Designing a minibinder against a DUF7221 family protein

The surface this binder covers is built around a strand near the target's N-terminus, with a short helical stretch on one side and several loops on the other. It mixes aromatic and aliphatic side chains with a few charged ones. The target is a DUF7221 family queuine tRNA-ribosyltransferase-like protein from Streptomyces, possibly a single domain of it, and the binder has 80 residues.

Target sequence: MRFYLTTHKKHWLRETAVPLFLKSEHLAGAVKRLRAIGRYAVDSGGFSELQRHGRWTRTPRQYVEDLRRIWEHVGPYDWAAGQDWMCEDLIIHGGTAGPLTFVGTHLSVAEHHRRTVHNFLELRSMAPELRIIPTLQG

Starting binder: MKTEEEEEEEEEEEYDEIFKKILKLGEKHDDPEEFIEAVKELLKKKRPKFHFVKYDNGGFVIYTFEFENGGSRIKFVFQK

Co-folded model of the target and the binder:
Amino acid sequence: MRFYLTTHKKHWLRETAVPLFLKSEHLAGAVKRLRAIGRYAVDSGGFSELQRHGRWTRTPRQYVEDLRRIWEHVGPYDWAAGQDWMCEDLIIHGGTAGPLTFVGTHLSVAEHHRRTVHNFLELRSMAPELRIIPTLQG
Amino acid sequence: MKTEEEEEEEEEEEYDEIFKKILKLGEKHDDPEEFIEAVKELLKKKRPKFHFVKYDNGGFVIYTFEFENGGSRIKFVFQK
Repeated sequence: MRFYLTTHKKHWLRETAVPLFLKSEHLAGAVKRLRAIGRYAVDSGGFSELQRHGRWTRTPRQYVEDLRRIWEHVGPYDWAAGQDWMCEDLIIHGGTAGPLTFVGTHLSVAEHHRRTVHNFLELRSMAPELRIIPTLQG
Repeated sequence: MKTEEEEEEEEEEEYDEIFKKILKLGEKHDDPEEFIEAVKELLKKKRPKFHFVKYDNGGFVIYTFEFENGGSRIKFVFQK
């Protein structure tokens, strides 16, 4: 079984061969010097998007553009997550967790599932060559 | 007294040290459940106020350690 360890510090891509899992937003503006020496996978950043905005503000097209830039500048990734709509209570209803304020999506779980599937199908249609996978929940 | 910047720097250094220890555990343990248990023991000593969540969707198993009432997270994504 292969694992991917999350980190917000992209410098680890050049320092460890342990597989990493990083948000696209931290990699999309990445400098060309950030070549991965090990395996890695890309997180769409949906938790932060829904936490801050209560919706996806980054379109499937923008995400595909980011994924293509990351592939070119950081290197091939094993896979990339879809633009998921997480169903956690704080994500849906809003509230606070430590320093974070969740605005809430205020949608049903069923609507979250529908949008997640829709986004995945749109991403696969735009970029069939990219290794975008079905919903990754966490 | 430490400034806010000095406190942030110390937290980043502590996080880096914990992360390095997690990497070493990942090199020692081939079994995901044994690895996750070792990570739990490490975190109980270093960051005892955490919540642990396991999610299994058939294709992936995701282990999440939440800190600061969900404001900070460490995730382990295992591909089946």

All structures and binding changes here are computed, not measured. At the start, the binder's third strand pairs with the target's backbone from Arg2 to Thr6, while its first helix lies across target Lys9, Trp12 and Thr16. Each step mutates the current lead, the best design so far, and is compared with it.

What does serine in place of the binder's Gly59 do? Predicted binding is unchanged. Neither residue makes steady contact with the target from this loop, so the added hydroxyl has no apparent partner. The starting design remains the current lead.

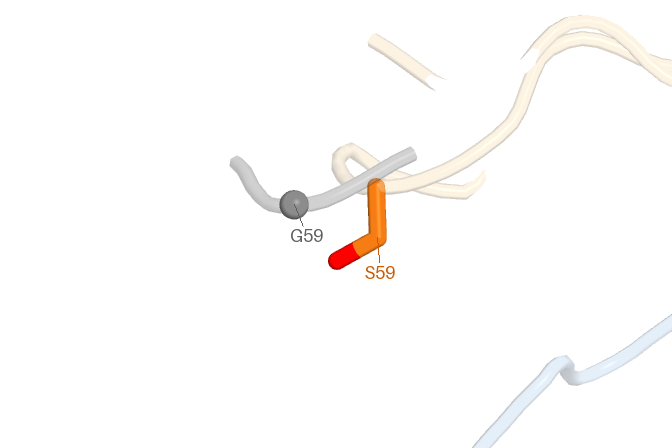
Serine in place of Gly59, with no target residue near enough to draw; close-ups show old side chains in gray, new ones in orange and target residues in blue. These views use one predicted model apiece and draw its polar contacts as dashes; the discussion ignores those that don't recur across predictions.

How does lysine in place of Gln79, in the binder's third strand, fare? Predicted affinity stays about the same. The glutamine's backbone hydrogen bond to target Arg2 gives way to lysine packing against target Trp79. The exchange may be roughly even, and the mutation is not kept.

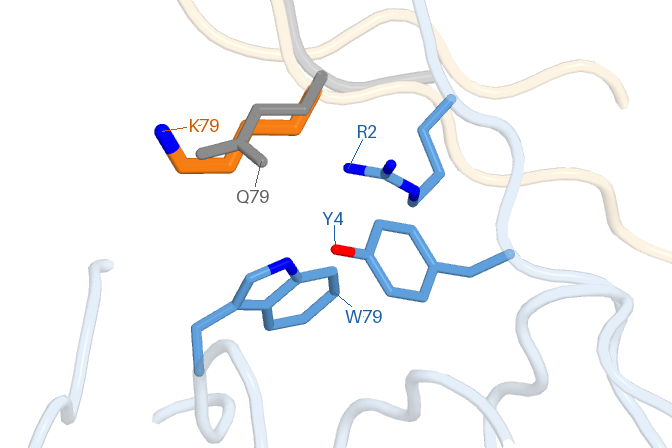
Lysine in place of Gln79, with target Arg2, Tyr4 and Trp79.

What about serine in place of the binder's Gly71? It performs much like the current lead in silico. The glycine only grazes target Ala97, Pro99 and Leu100, whereas serine rests against the latter two. This small loop contact seems to add little, and glycine stays.

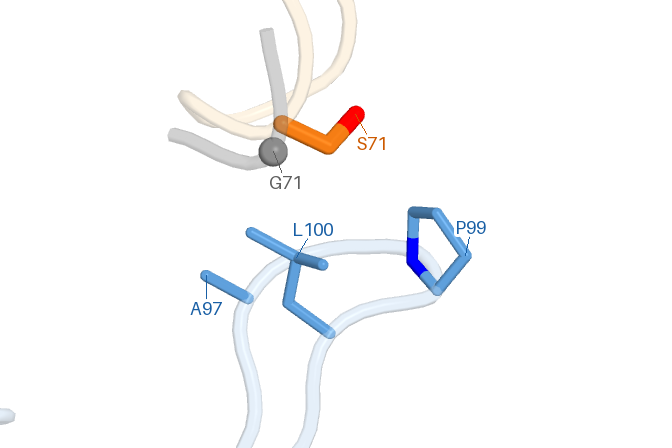
Serine in place of Gly71, with target Ala97, Pro99 and Leu100.

What happens with valine in place of Leu23, in the binder's first helix? Predicted binding is improved. Leucine contacts target Trp12, Thr16 and Val18; valine keeps Trp12 and Thr16, and binder Glu27 gains a hydrogen bond to Thr16. A shorter hydrophobic side chain may let the helix settle more comfortably. This variant becomes the current lead.

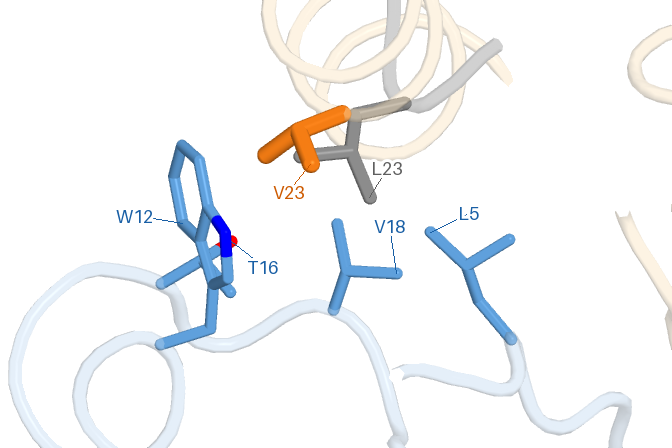
Valine in place of Leu23, with target Leu5, Trp12, Thr16 and Val18.

What follows from tryptophan in place of the binder's Asp16, arginine in place of Phe19 and glutamate in place of Phe35? Predicted binding is greatly reduced, and no reliable pose emerges. In the current lead, Asp16 forms a salt bridge with target Lys9, Phe19 lies against Leu5, Thr7 and Trp12, and Phe35, in the second helix, meets target Phe3. Removing a charge pair while putting charges into hydrophobic contacts is plausibly costly, though the effects cannot be separated. All three are discarded.

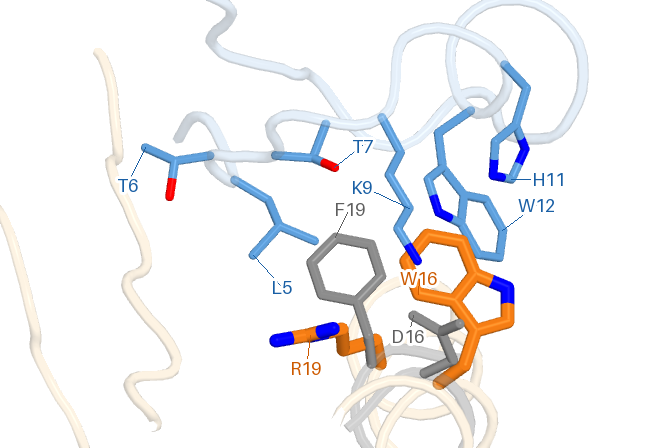
Arginine in place of Phe19 and tryptophan in place of Asp16, laid onto the earlier design's pose, with target residues including Leu5, Thr7, Lys9 and Trp12.

How does the binder respond to valine in place of Phe19, aspartate in place of Glu27 and methionine in place of Ile74? Predicted affinity is far lower, with no dependable placement on the target. Valine probably cannot span the patch that Phe19 covers, and aspartate may fall short of target Thr16. Ile74, in the third strand, only brushed target Leu5 and Thr6. Phe19 is replaced in both this step and the previous one, which suggests a need for its ring without proving it. The current lead stands.

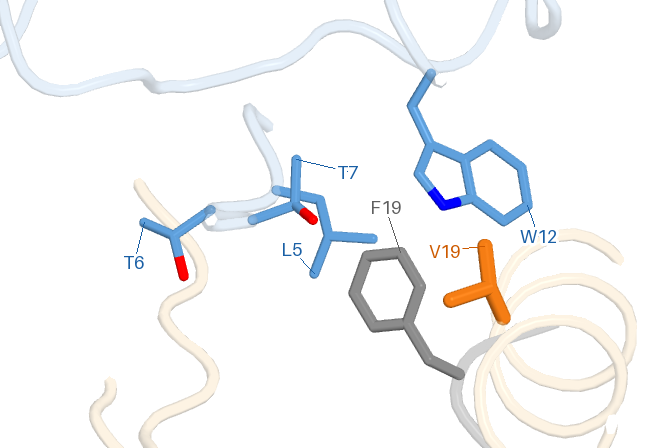
Valine in place of Phe19, with target Leu5, Thr6, Thr7 and Trp12.

What comes of tyrosine in place of both His29 and Phe78 in the binder? The pair is predicted to improve binding. In the third strand, Phe78 contacts target Met1 and Phe3, while Tyr78 contacts Arg2 and Phe3. Tyrosine keeps the ring and adds a hydroxyl, which may suit a more polar neighbor. The loop histidine skimmed target Phe3, and its replacement has no lasting contact. Binder Phe35 also gains target Leu5. Neither mutation can be credited alone, and both are carried forward.

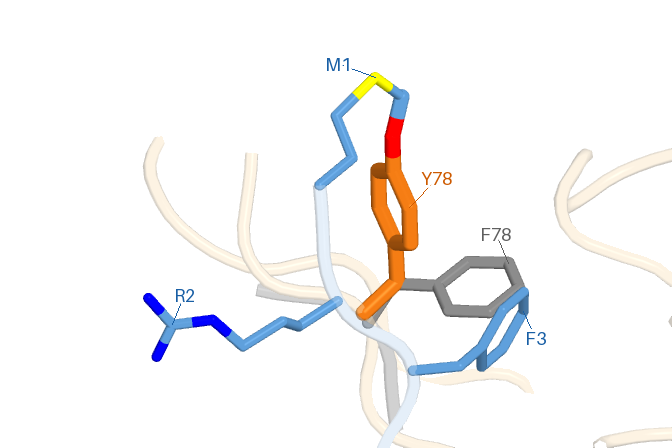
Tyrosine in place of Phe78, with target Met1, Arg2 and Phe3.

What is the effect of glutamine in place of Lys75 and valine in place of Phe76, neighbors in the binder's third strand? The variant outperforms the current lead in silico. Gln75 retains the backbone hydrogen bonds to target Thr6 and now packs against it too. Val76 keeps target Phe3 but gives up Leu5. Valine favors strands, and glutamine removes a positive charge from a strand that runs toward target Lys9; either might help. Both are kept.

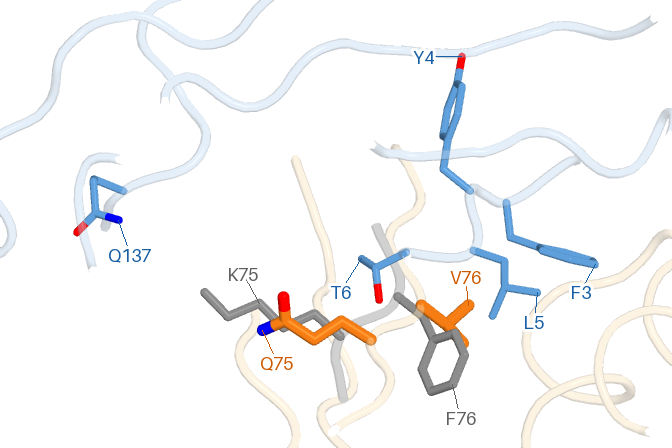
Glutamine in place of Lys75 and valine in place of Phe76, with target Phe3, Tyr4, Leu5, Thr6 and Gln137.

What if the binder has arginine in place of Tyr55, threonine in place of Asn57 and lysine in place of Gln79? Predicted affinity is higher. In the first strand, Tyr55 lay against target Gln137 and Gly138, whereas arginine forms a salt bridge with Glu88. The adjoining loop trades Asn57's hydrogen bond to the Gln137 backbone for threonine packing on target Leu136. Gln79 hardly reached target Met1, but lysine lies against Trp79 and Ile133.

Elsewhere, binder Asp30 gains hydrogen bonds to the backbone of target Met1 and Arg2, and binder Asp31 pairs with Arg2's charge. Lys79 made no difference alone in an earlier design, so the benefit may come from its companions or the combination. All three enter the current lead.

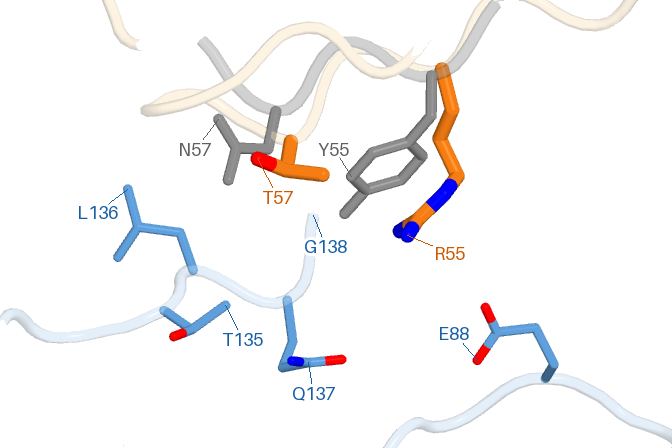
Threonine in place of Asn57 and arginine in place of Tyr55, with target Glu88 and Thr135 to Gly138.

What does threonine in place of the binder's Phe35 do? Predicted binding drops sharply. Threonine still touches target Phe3, but binder Asp30 loses its hydrogen bonds and a salt bridge to Arg2 at the target's N-terminus. The large ring may both cover Phe3 and hold the nearby binder loop in position, which a small polar residue would do poorly. Phe35 stays.

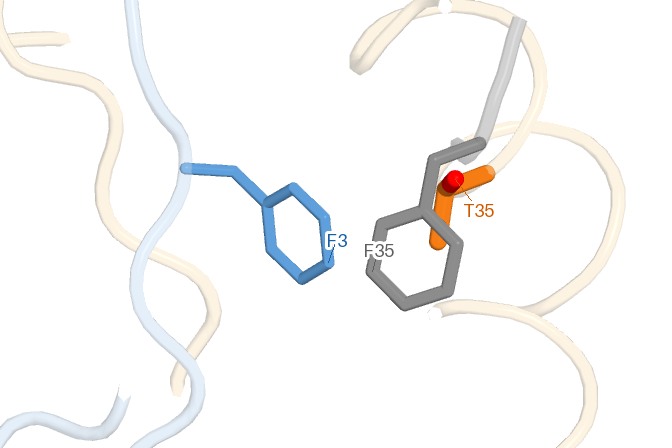
Threonine in place of Phe35, with target Phe3.

How do alanine in place of the binder's Gly26, phenylalanine in place of Pro32 and aspartate in place of Gly58 perform together? They are predicted to impair binding. Ala26, in the first helix, packs against target Phe3 and Val18, which glycine scarcely reached. In the second helix, Phe32 keeps proline's contact with Phe3 but not with Arg2. Loop position 58 stays clear of the target. Binder Asp30 again loses its hold, perhaps outweighing the new packing, and none is kept.

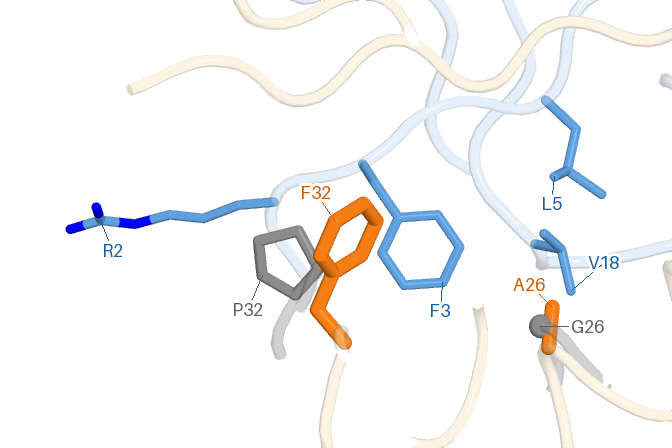
Alanine in place of Gly26 and phenylalanine in place of Pro32, with target Arg2, Phe3, Leu5 and Val18.

What about leucine in place of both Phe35 and Phe60 in the binder? Predicted affinity is lower. Leu35 still meets target Phe3. In the second strand, Leu60 keeps target Trp79 but exchanges Ile133 for Thr135. Binder Asp30's bonds are lost here too. Leucine may preserve more of Phe35's hydrophobic role than threonine does, though the second mutation clouds the comparison. Both phenylalanines remain.

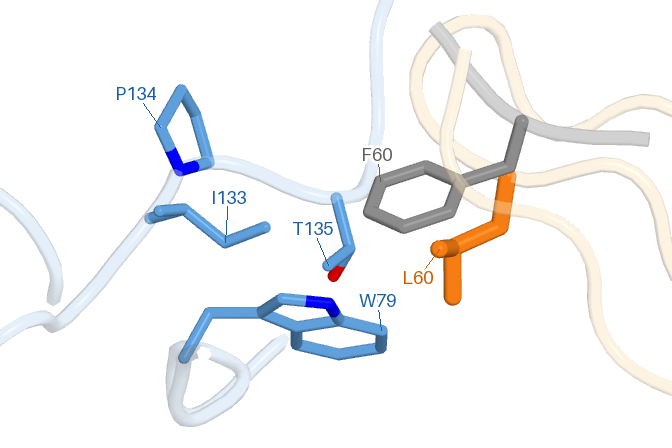
Leucine in place of Phe60, with target Trp79, Ile133, Pro134 and Thr135.

What happens with aspartate in place of the binder's Gly58 and serine in place of Gly59? This variant underperforms in silico. The glycines had no steady contacts, and their replacements merely graze target Gln137 and Pro134, respectively. Farther off, binder Asp30's hydrogen bonds and Asp31's salt bridge disappear. Since Ser59 was neutral earlier, suspicion falls on Asp58, perhaps because the turn needs glycine's flexibility. The current lead is retained.

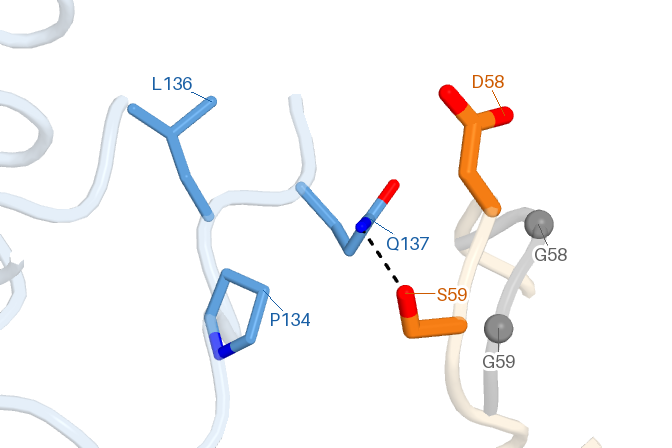
Aspartate in place of Gly58 and serine in place of Gly59, with target Pro134, Leu136 and Gln137.

What results from alanine in place of the binder's Gly26, aspartate in place of Gly58 and phenylalanine in place of Tyr78? Predicted binding is much reduced. Ala26 again meets target Phe3 and Val18, and Asp58 finds no partner. The ring at 78 moves from target Arg2 to Phe3, and binder Asp30 lets go of Met1 and Arg2. Weaker engagement of Arg2 may contribute, but no single mutation can be blamed. The set is dropped.

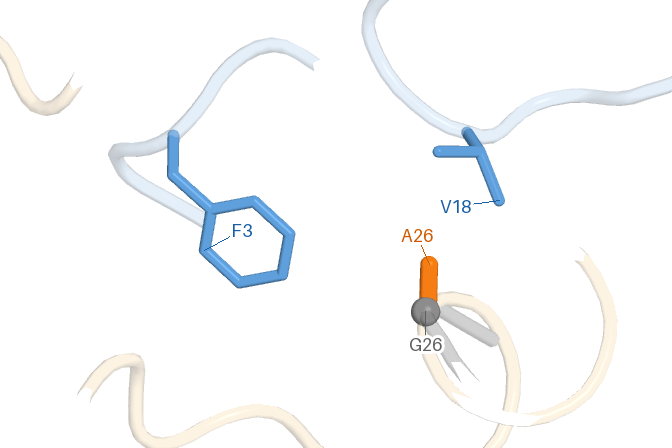
Alanine in place of Gly26, with target Phe3 and Val18.

How does lysine in place of the binder's Glu27 fare alongside aspartate in place of Gly58? The pair is predicted to impair binding severely. Lysine packs against target Val18 as glutamate did, and Asp58 remains out of contact. Binder Val23 shifts from target Trp12 and Thr16 to Val18, and Asp30 loses its bond to Met1. The charge reversal may unsettle the helix, but these contacts do not fully explain so large a loss. Neither is kept.

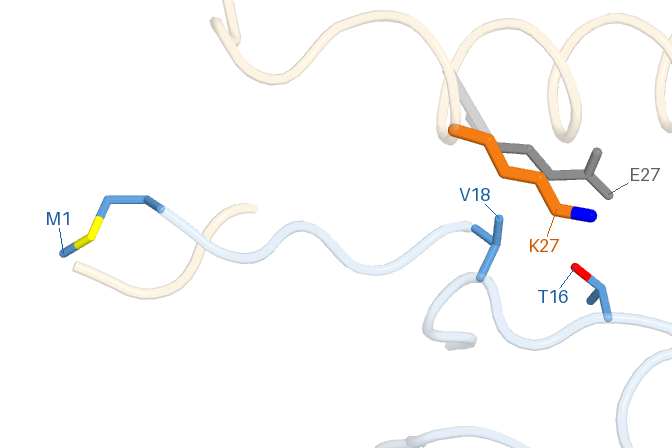
Lysine in place of Glu27, with target Met1, Thr16 and Val18.

What do glycine in place of the binder's Val23 and glutamate in place of Asp30 do? Predicted binding is reduced. The pose shifts, with Gly23 leaving target Trp12 and Thr16 and only skimming Phe3, Leu5 and Val18. Glu30 hardly touches target Met1 and keeps none of aspartate's bonds. Position 23 may need a modest side chain rather than none, and the longer acid may fit poorly beside Arg2. The current lead stays.

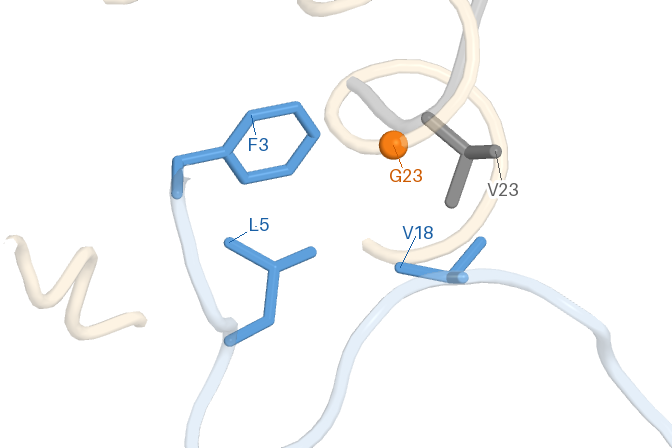
Glycine in place of Val23, with the old binder laid onto the new pose and target Phe3, Leu5 and Val18 drawn.

The best design overall carries Val23, Tyr29, Arg55, Thr57, Gln75, Val76, Tyr78 and Lys79. It far outperforms the starting binder in silico, and its interface is predicted with confidence.

Final binder: MKTEEEEEEEEEEEYDEIFKKIVKLGEKYDDPEEFIEAVKELLKKKRPKFHFVKRDTGGFVIYTFEFENGGSRIQVVYKK

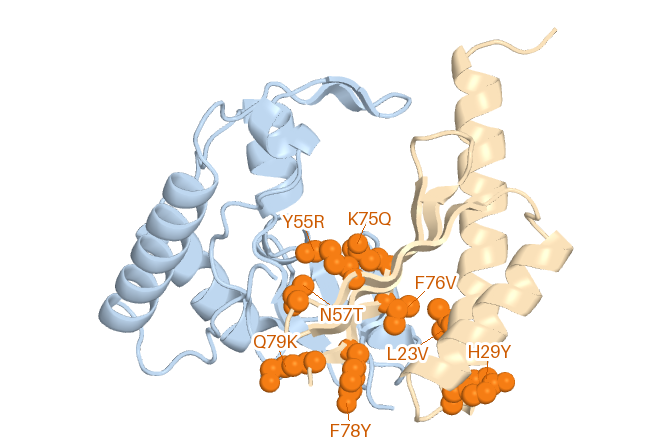
The final complex, with the target in pale blue, the binder in pale orange and side chains that differ from the start as orange spheres.

For this target, the predictions favor a binder strand that pairs with the backbone at Tyr4 and Thr6, with hydrophobic packing alongside. Binder positions 19 and 35 appear to need large rings, the first against target Leu5, Thr7 and Trp12 and the second against Phe3. Position 23 suits a compact hydrophobic residue facing Trp12 and Thr16, and Phe60 covers target Trp79 and Ile133. Around these, the favored design matches charges: binder Asp16 with target Lys9, Asp30 and Asp31 with Arg2, and Arg55 with Glu88. Binder Tyr78 also rests on Arg2.

The predictions argue against shrinking or charging those rings, and against disturbing the loop that holds the target's N-terminus. With less certainty, because they were only tried in combinations, they also disfavor aspartate at binder position 58, alanine at 26, lysine at 27 and glycine at 23.